# Reshaping a minibinder for a DUF2384 protein

The target was a DUF2384 domain-containing protein from Sphingobacteriaceae, or possibly one domain of it. The site was a largely helical surface with adjoining loops.

Target sequence: MEKGNKKSTPKKAVYQAETNASKNIVNDYAVAYVKTANGVDAAAYHPFYANEVALLTSSKKGLDAKAALDFLNLSGFSHQQFQDTFKTTVKTIQNYTNQAQRLDASLSEKILKAFALFEKGIGLFGSADVFHNWLNKPAYGLGNQTPFDLLDTFTGINLIEEELIRLEYGDLA

Starting minibinder, 69 residues: STRKEALEIFSRNMGLDKEELKKVFKEAKEILKDNPLNAKLDDKVFEKSLKNGEGIYPVMEVLVLVIPQ

Here is the predicted structure of the unmutated complex.
Amino acid sequence: MEKGNKKSTPKKAVYQAETNASKNIVNDYAVAYVKTANGVDAAAYHPFYANEVALLTSSKKGLDAKAALDFLNLSGFSHQQFQDTFKTTVKTIQNYTNQAQRLDASLSEKILKAFALFEKGIGLFGSADVFHNWLNKPAYGLGNQTPFDLLDTFTGINLIEEELIRLEYGDLA
Amino acid sequence: STRKEALEIFSRNMGLDKEELKKVFKEAKEILKDNPLNAKLDDKVFEKSLKNGEGIYPVMEVLVLVIPQ
Repeated sequence: MEKGNKKSTPKKAVYQAETNASKNIVNDYAVAYVKTANGVDAAAYHPFYANEVALLTSSKKGLDAKAALDFLNLSGFSHQQFQDTFKTTVKTIQNYTNQAQRLDASLSEKILKAFALFEKGIGLFGSADVFHNWLNKPAYGLGNQTPFDLLDTFTGINLIEEELIRLEYGDLA
Repeated sequence: STRKEALEIFSRNMGLDKEELKKVFKEAKEILKDNPLNAKLDDKVFEKSLKNGEGIYPVMEVLVLVIPQ
């Protein structure tokens, strides 16, 4: 027996309708820390990027190097994707962890912005795996650029964040 | 389980163990005594945060702002 295409609704249409409703909830304090992805709390680093002052202060202090590995686990990035995004290798980060060496300010800031991006993306798309898949395909709202190719600059990350906000509010329209 | 890890992540990145966090929490309440942010430094929320990470990030958001680098 065939159930047709099961979940017959195209994923794109379903995700847009659900994401607007859940977005309004996820922007509150109480909701963010109940979401997990790949065994990592999607909001675990939120206190360090909750506002621009926190982001600045945390970046200048520098993150424990394990934060980059936590992001690798949350995101499901390959080691090559990690290297392309952060311009350092997983092995280098592992060495920093073994030496108790903290990340410098620039890398700390990019890791925190990447956590912020994934917290929002998981909330919008429902899981890290779906959001990761979206990052790897051309996005209409980004001029058909592949969002992953924008991750290596802060401006690119900001453009992706703005697109996620538009997707969130576009369902309300 | 994952909420417990958030406290460990906070401690690691702030460079403070659990006892130092308790001390910093008390100091933050005094520093912010007349600041609206003091409302986020609730003793019961902090105690639950130490046990299981529940309610964790409102307290930690404030502590990030008051702990020097």

All structures and outcomes here were computed, and none was tested experimentally. Each round applied paired changes to the running best, so neither change's effect was isolated.

## Round 1: Asn13→Lys + Leu65→Thr

In the model, Asn13→Lys + Leu65→Thr made the binder far less sticky. Binder Asn13 had hydrogen-bonded to target Asp64 and Arg102, while binder Leu65 rested against target Val53 and Ala54. The variant could not be placed reliably, leaving its contacts unknown.

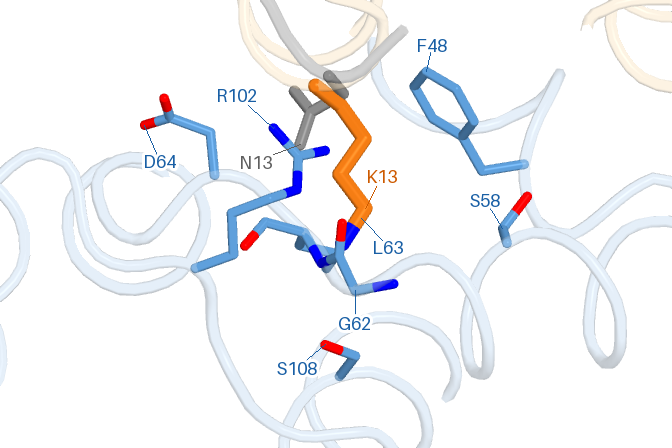
Asn13→Lys overlaid on the earlier pose, with the old side chain gray, the new one orange and target residues, including Phe48, Asp64 and Arg102, blue. Only one of the repeated predictions is pictured each time, with dashes for its possible hydrogen bonds; the text follows the consensus of the predictions, so the two can differ.

## Round 2: Thr2→Val + Glu5→Gln

With Thr2→Val + Glu5→Gln in helix 1, the binder was predicted to outbind the starting design and became the running best. Binder Glu5 had only grazed target Gly39, whereas glutamine hydrogen-bonded to the backbone of target Gly39 and Asp41, plausibly because its amide can donate hydrogen bonds. Binder Val2 touched target Asp41 less than threonine had.

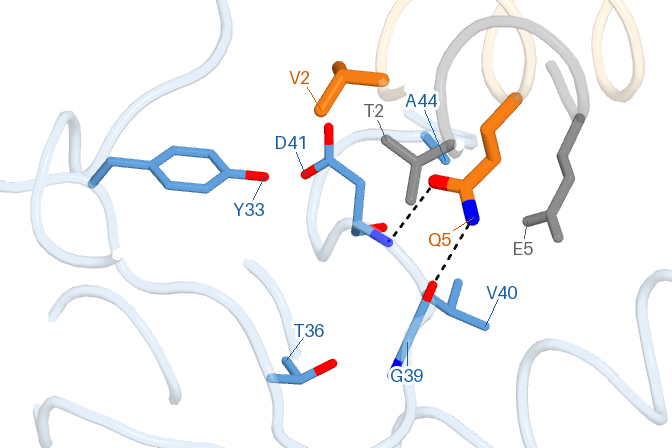
Thr2→Val and Glu5→Gln beside target Gly39, Val40 and Asp41.

## Round 3: Arg3→Asp + Pro68→Asn

The sequence containing Arg3→Asp + Pro68→Asn was predicted to bind far more tightly and was carried forward. In binder helix 5, Pro68 had lacked a lasting contact, but asparagine lay against target Thr57 and hydrogen-bonded to target Ser58. Neither residue at binder position 3 held the target steadily, making asparagine the likelier contributor, although the pose also shifted.

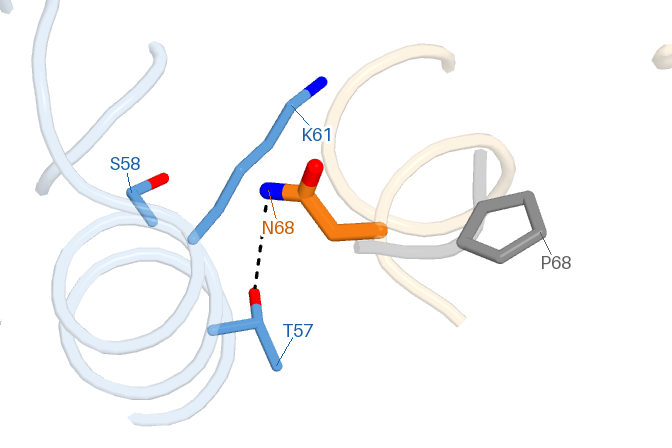
Pro68→Asn near target Thr57 and Ser58, with the old binder overlaid on the new pose.

## Round 4: Phe10→Gly + Glu61→Trp

Phe10→Gly + Glu61→Trp rendered the modelled binder much less sticky. Losing the ring at binder position 10 nearly erased its contact with target Phe48, and glycine may also have destabilized the helix. Binder Trp61 kept glutamate's contact with target Pro47 but traded target Ala50 for Asp28, Tyr29 and His46 as the binder moved.

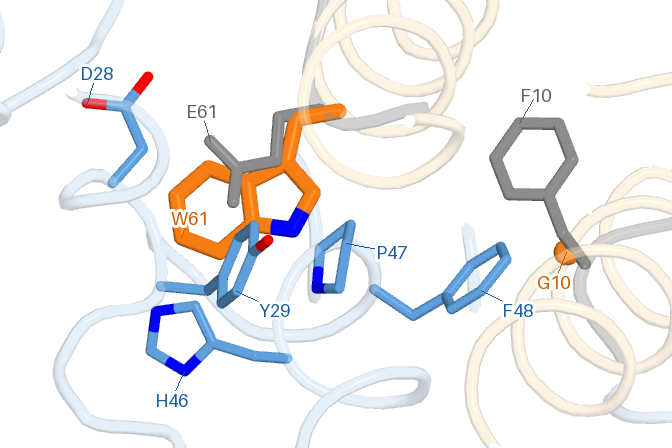
Phe10→Gly and Glu61→Trp near target Tyr29, Pro47 and Phe48, with the old binder overlaid on the new pose.

## Round 5: Val64→Asp + Asn68→Thr

With Val64→Asp + Asn68→Thr, predicted binding fell far below the running best. Binder Val64 had nestled among target Pro47, Phe48 and Ala54, a nonpolar patch probably unsuited to a charge, and aspartate merely brushed target Thr57. Binder Thr68 lost asparagine's hydrogen bond to target Ser58.

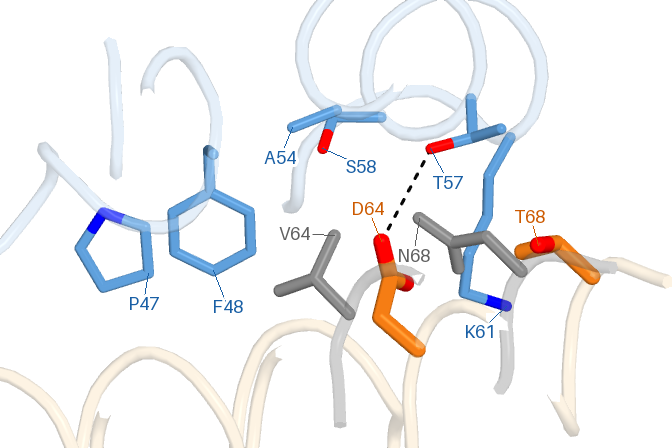
Val64→Asp and Asn68→Thr with target Phe48, Ala54, Thr57 and Ser58.

## Round 6: Leu21→Ile + Tyr57→Met

The sequence containing Leu21→Ile + Tyr57→Met bound more tightly in the model and became the running best. Binder Met57 retained contact with target Pro47 but gave up tyrosine's contacts with target Ala43 and His46. Meanwhile, binder Val2 and Ile9 reached target Ala43 and Ala44, respectively, perhaps because the slimmer methionine let helix 1 settle. Binder position 21, in helix 2, stayed off the interface.

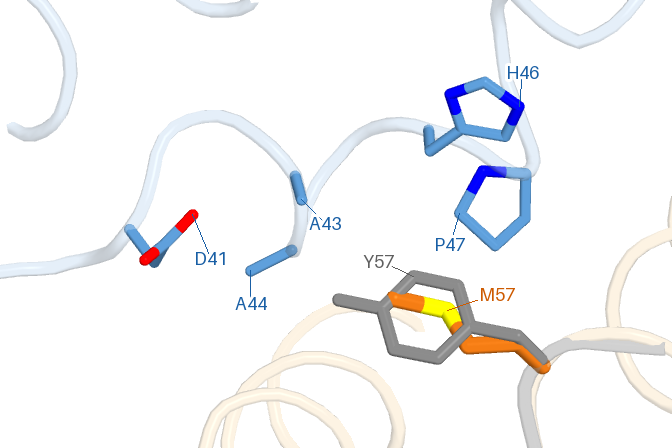
Tyr57→Met beside target Ala43, His46 and Pro47.

## Round 7: Arg12→Lys + Asn13→Arg

Arg12→Lys + Asn13→Arg left the binder far less sticky in the prediction. Binder Arg12 had formed salt bridges with target Asp64 and Asp70, which lysine failed to keep. The binder's new Arg13 took over the bridge to target Asp70 but lost asparagine's side-chain hydrogen bonds, suggesting that geometry mattered alongside charge.

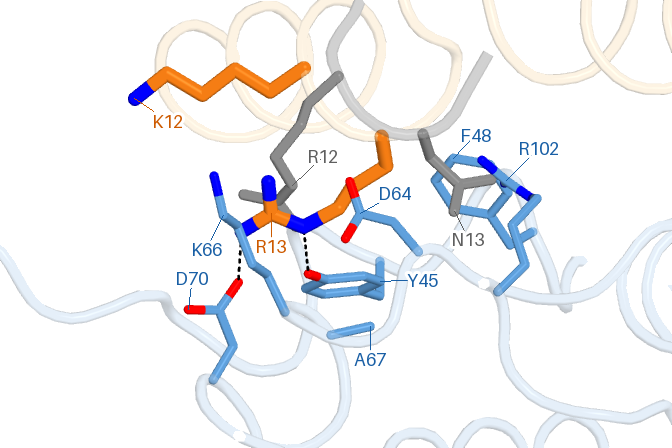
Arg12→Lys and Asn13→Arg among target Tyr45, Asp64, Asp70 and Arg102.

## Round 8: Glu61→Arg + Asn68→Arg

Carrying Glu61→Arg + Asn68→Arg, the binder was expected to underperform the running best by a wide margin. Binder Arg61 added a hydrogen bond to target His46, but the pose shifted and binder Arg68 lost asparagine's bonds to target Thr57 and Ser58. Arginine may have been too long for those hydroxyls.

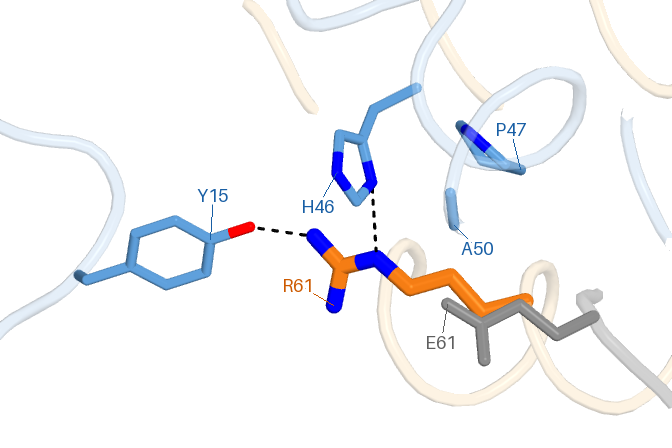
Glu61→Arg beside target His46, Pro47 and Ala50.

## Round 9: Gln5→Glu + Phe10→His

The sequence containing Gln5→Glu + Phe10→His was predicted to bind far more loosely. The changes removed the binder amide that bonded to target Gly39 and Asp41 and made the ring facing target Phe48 more polar. No dependable pose emerged to show which mattered.

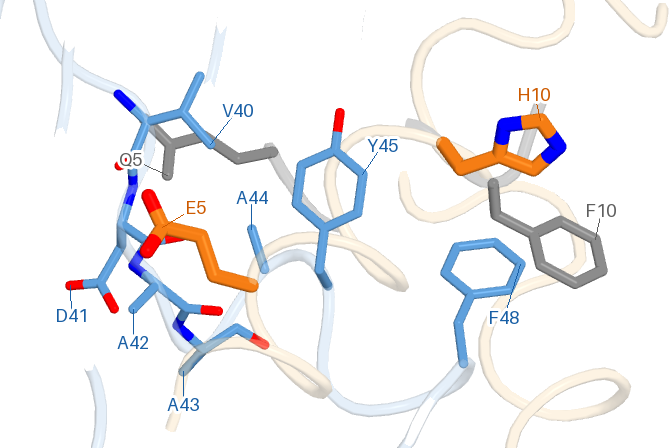
Gln5→Glu and Phe10→His overlaid on the earlier pose near target Asp41 and Phe48.

## Round 10: Val2→Glu + Met57→Tyr

Val2→Glu + Met57→Tyr sharply reduced the binder's computed stickiness. Binder Glu2 hydrogen-bonded to target Thr36, and binder Tyr57 to target Asp41. However, binder helix 1 lost packing against target Ala43, Ala44 and Phe48, which apparently outweighed the new bonds.

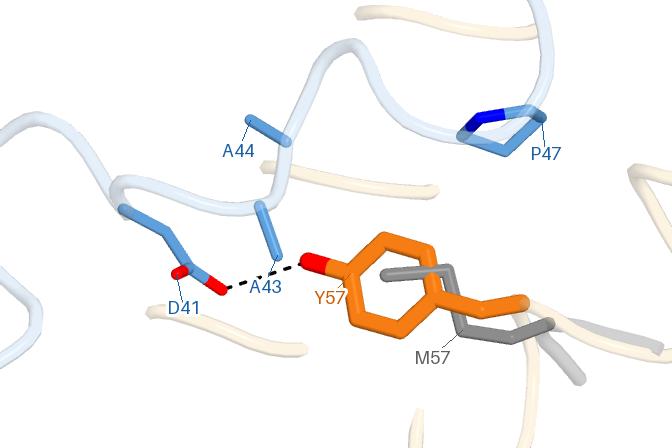
Met57→Tyr with target Asp41, Ala43 and Pro47.

## Round 11: Ile31→Lys + Met60→Leu

With Ile31→Lys + Met60→Leu, the binder was predicted to outbind the running best, and it took that place. Binder Leu60 leaned on target Pro47 as methionine had, while binder position 31, in helix 2, formed no lasting contact. Binder Ile9 picked up target Val40, but otherwise the contacts explained little.

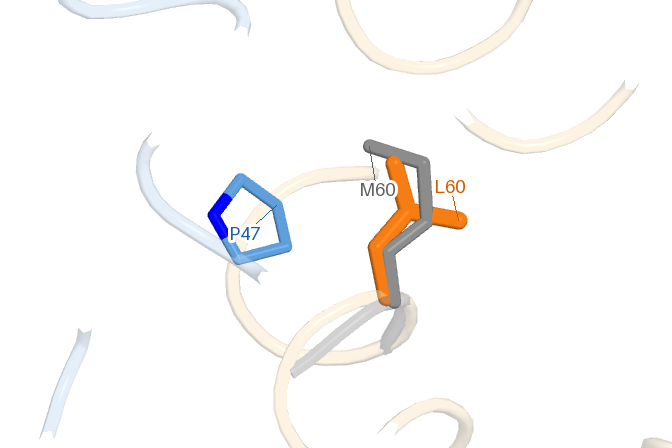
Met60→Leu beside target Pro47.

## Round 12: Asn52→Ser + Met57→Tyr

The sequence containing Asn52→Ser + Met57→Tyr bound more loosely in the model. Binder position 52, in helix 4, remained outside the interface. Binder Tyr57 regained its hydrogen bond to the backbone of target Ala43, while binder Val2 lost target Ala43 and Ala44, again suggesting that tyrosine competed with helix 1.

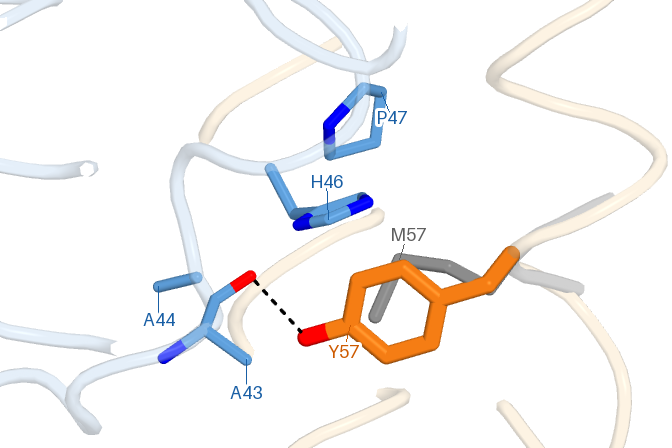
Met57→Tyr near target Ala43, Ala44, His46 and Pro47.

## Round 13: Ala6→Asn + Glu61→Leu

As modelled, Ala6→Asn + Glu61→Leu made the binder far less sticky. Binder Asn6 added a hydrogen bond to target Asp41, but binder Gln5 lost its own bond there. Binder Leu61 exchanged target Ala50 for His46. The pose moved, perhaps to accommodate the larger residue against target Ala44.

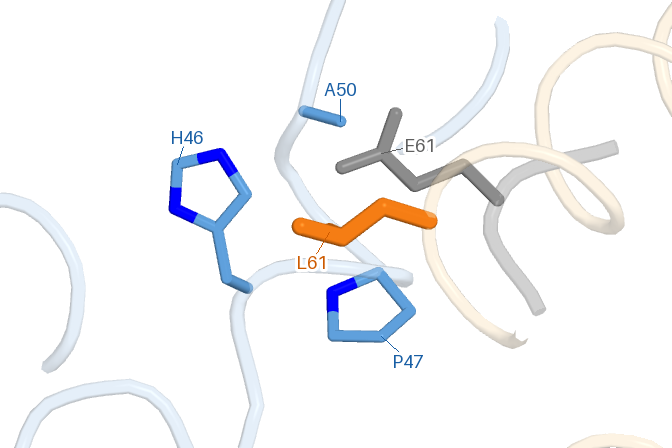
Glu61→Leu with target His46, Pro47 and Ala50.

## Round 14: Arg12→Gln + Leu65→Gly

With Arg12→Gln + Leu65→Gly included, the binder was expected to underperform the running best. The binder's neutral Gln12 still touched target Asp64 but could not form arginine's salt bridges. Binder Gly65 had no side chain to cover target Val53 and Ala54. Either loss could have explained the decline.

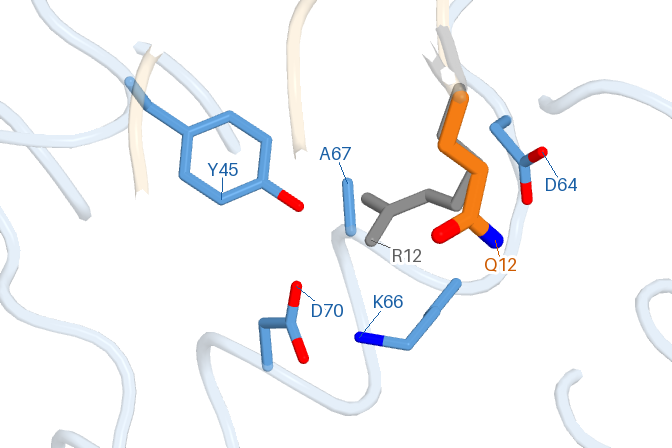
Arg12→Gln near target Tyr45, Asp64 and Asp70.

## Round 15: Asn13→Lys + Leu60→Met

The sequence containing Asn13→Lys + Leu60→Met was predicted to bind much more loosely. Binder Lys13 still lay against target Phe48 and Leu63, but it lost asparagine's hydrogen bonds and brought a positive charge near target Arg102. That seemed the likelier cause, since binder Met60 preserved the contact with target Pro47.

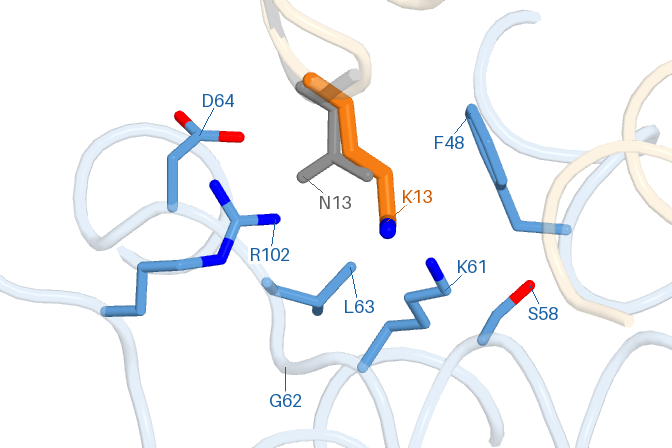
Asn13→Lys among target Phe48, Leu63, Asp64 and Arg102.

## Round 16: Val2→Ile + Ile9→Trp

Val2→Ile + Ile9→Trp greatly lowered the binder's predicted stickiness. Binder Val2 had sat against target Asp41, Ala43 and Ala44, and binder Ile9 against target Val40, Ala44 and Tyr45. Larger side chains may have crowded this surface, though the variant's placement was too uncertain to tell.

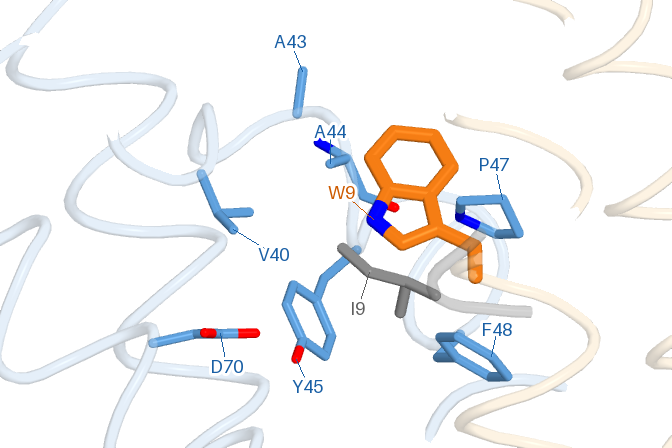
Ile9→Trp overlaid on the earlier pose near target Val40, Ala44 and Tyr45.

## The resulting design

The overall best came from round 11 and was predicted to bind far better than the start. It carried Thr2→Val + Arg3→Asp + Glu5→Gln + Leu21→Ile + Ile31→Lys + Tyr57→Met + Met60→Leu + Pro68→Asn.

Final sequence: SVDKQALEIFSRNMGLDKEEIKKVFKEAKEKLKDNPLNAKLDDKVFEKSLKNGEGIMPVLEVLVLVINQ

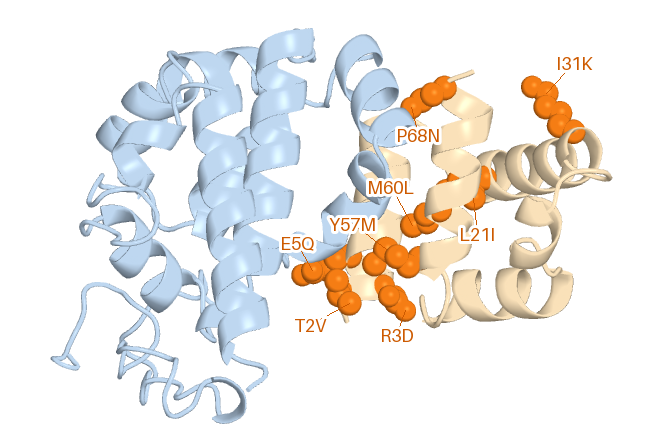
The whole final complex, with the target pale blue, the binder pale orange and side chains that differ from the start as orange spheres.

## What this target wants from a binder

Binder helices 1 and 5 carried the modelled interface. In helix 1, the predictions favored modest nonpolar side chains, Val2, Ala6 and Ile9, around target Ala44. They also favored specific polar partners: binder Gln5 for the backbone of target Gly39 and Asp41, binder Arg12 for target Asp64 and Asp70, and binder Asn13 for target Asp64 and Arg102.

In helix 5, the predictions favored hydrophobic Met57, Leu60, Val64 and Leu65 over the target patch of Pro47, Phe48, Val53 and Ala54, with binder Asn68 bonding to target Thr57 and Ser58. Binder Phe10 and Glu61 seemed worth retaining, though neither was changed alone.

Designs fared worse in the predictions when they included a positive charge at binder position 13, an acid at 2 or 64, tryptophan at 9 or tyrosine at 57. New hydrogen bonds that came at the expense of helix 1's packing generally appeared to be a poor trade.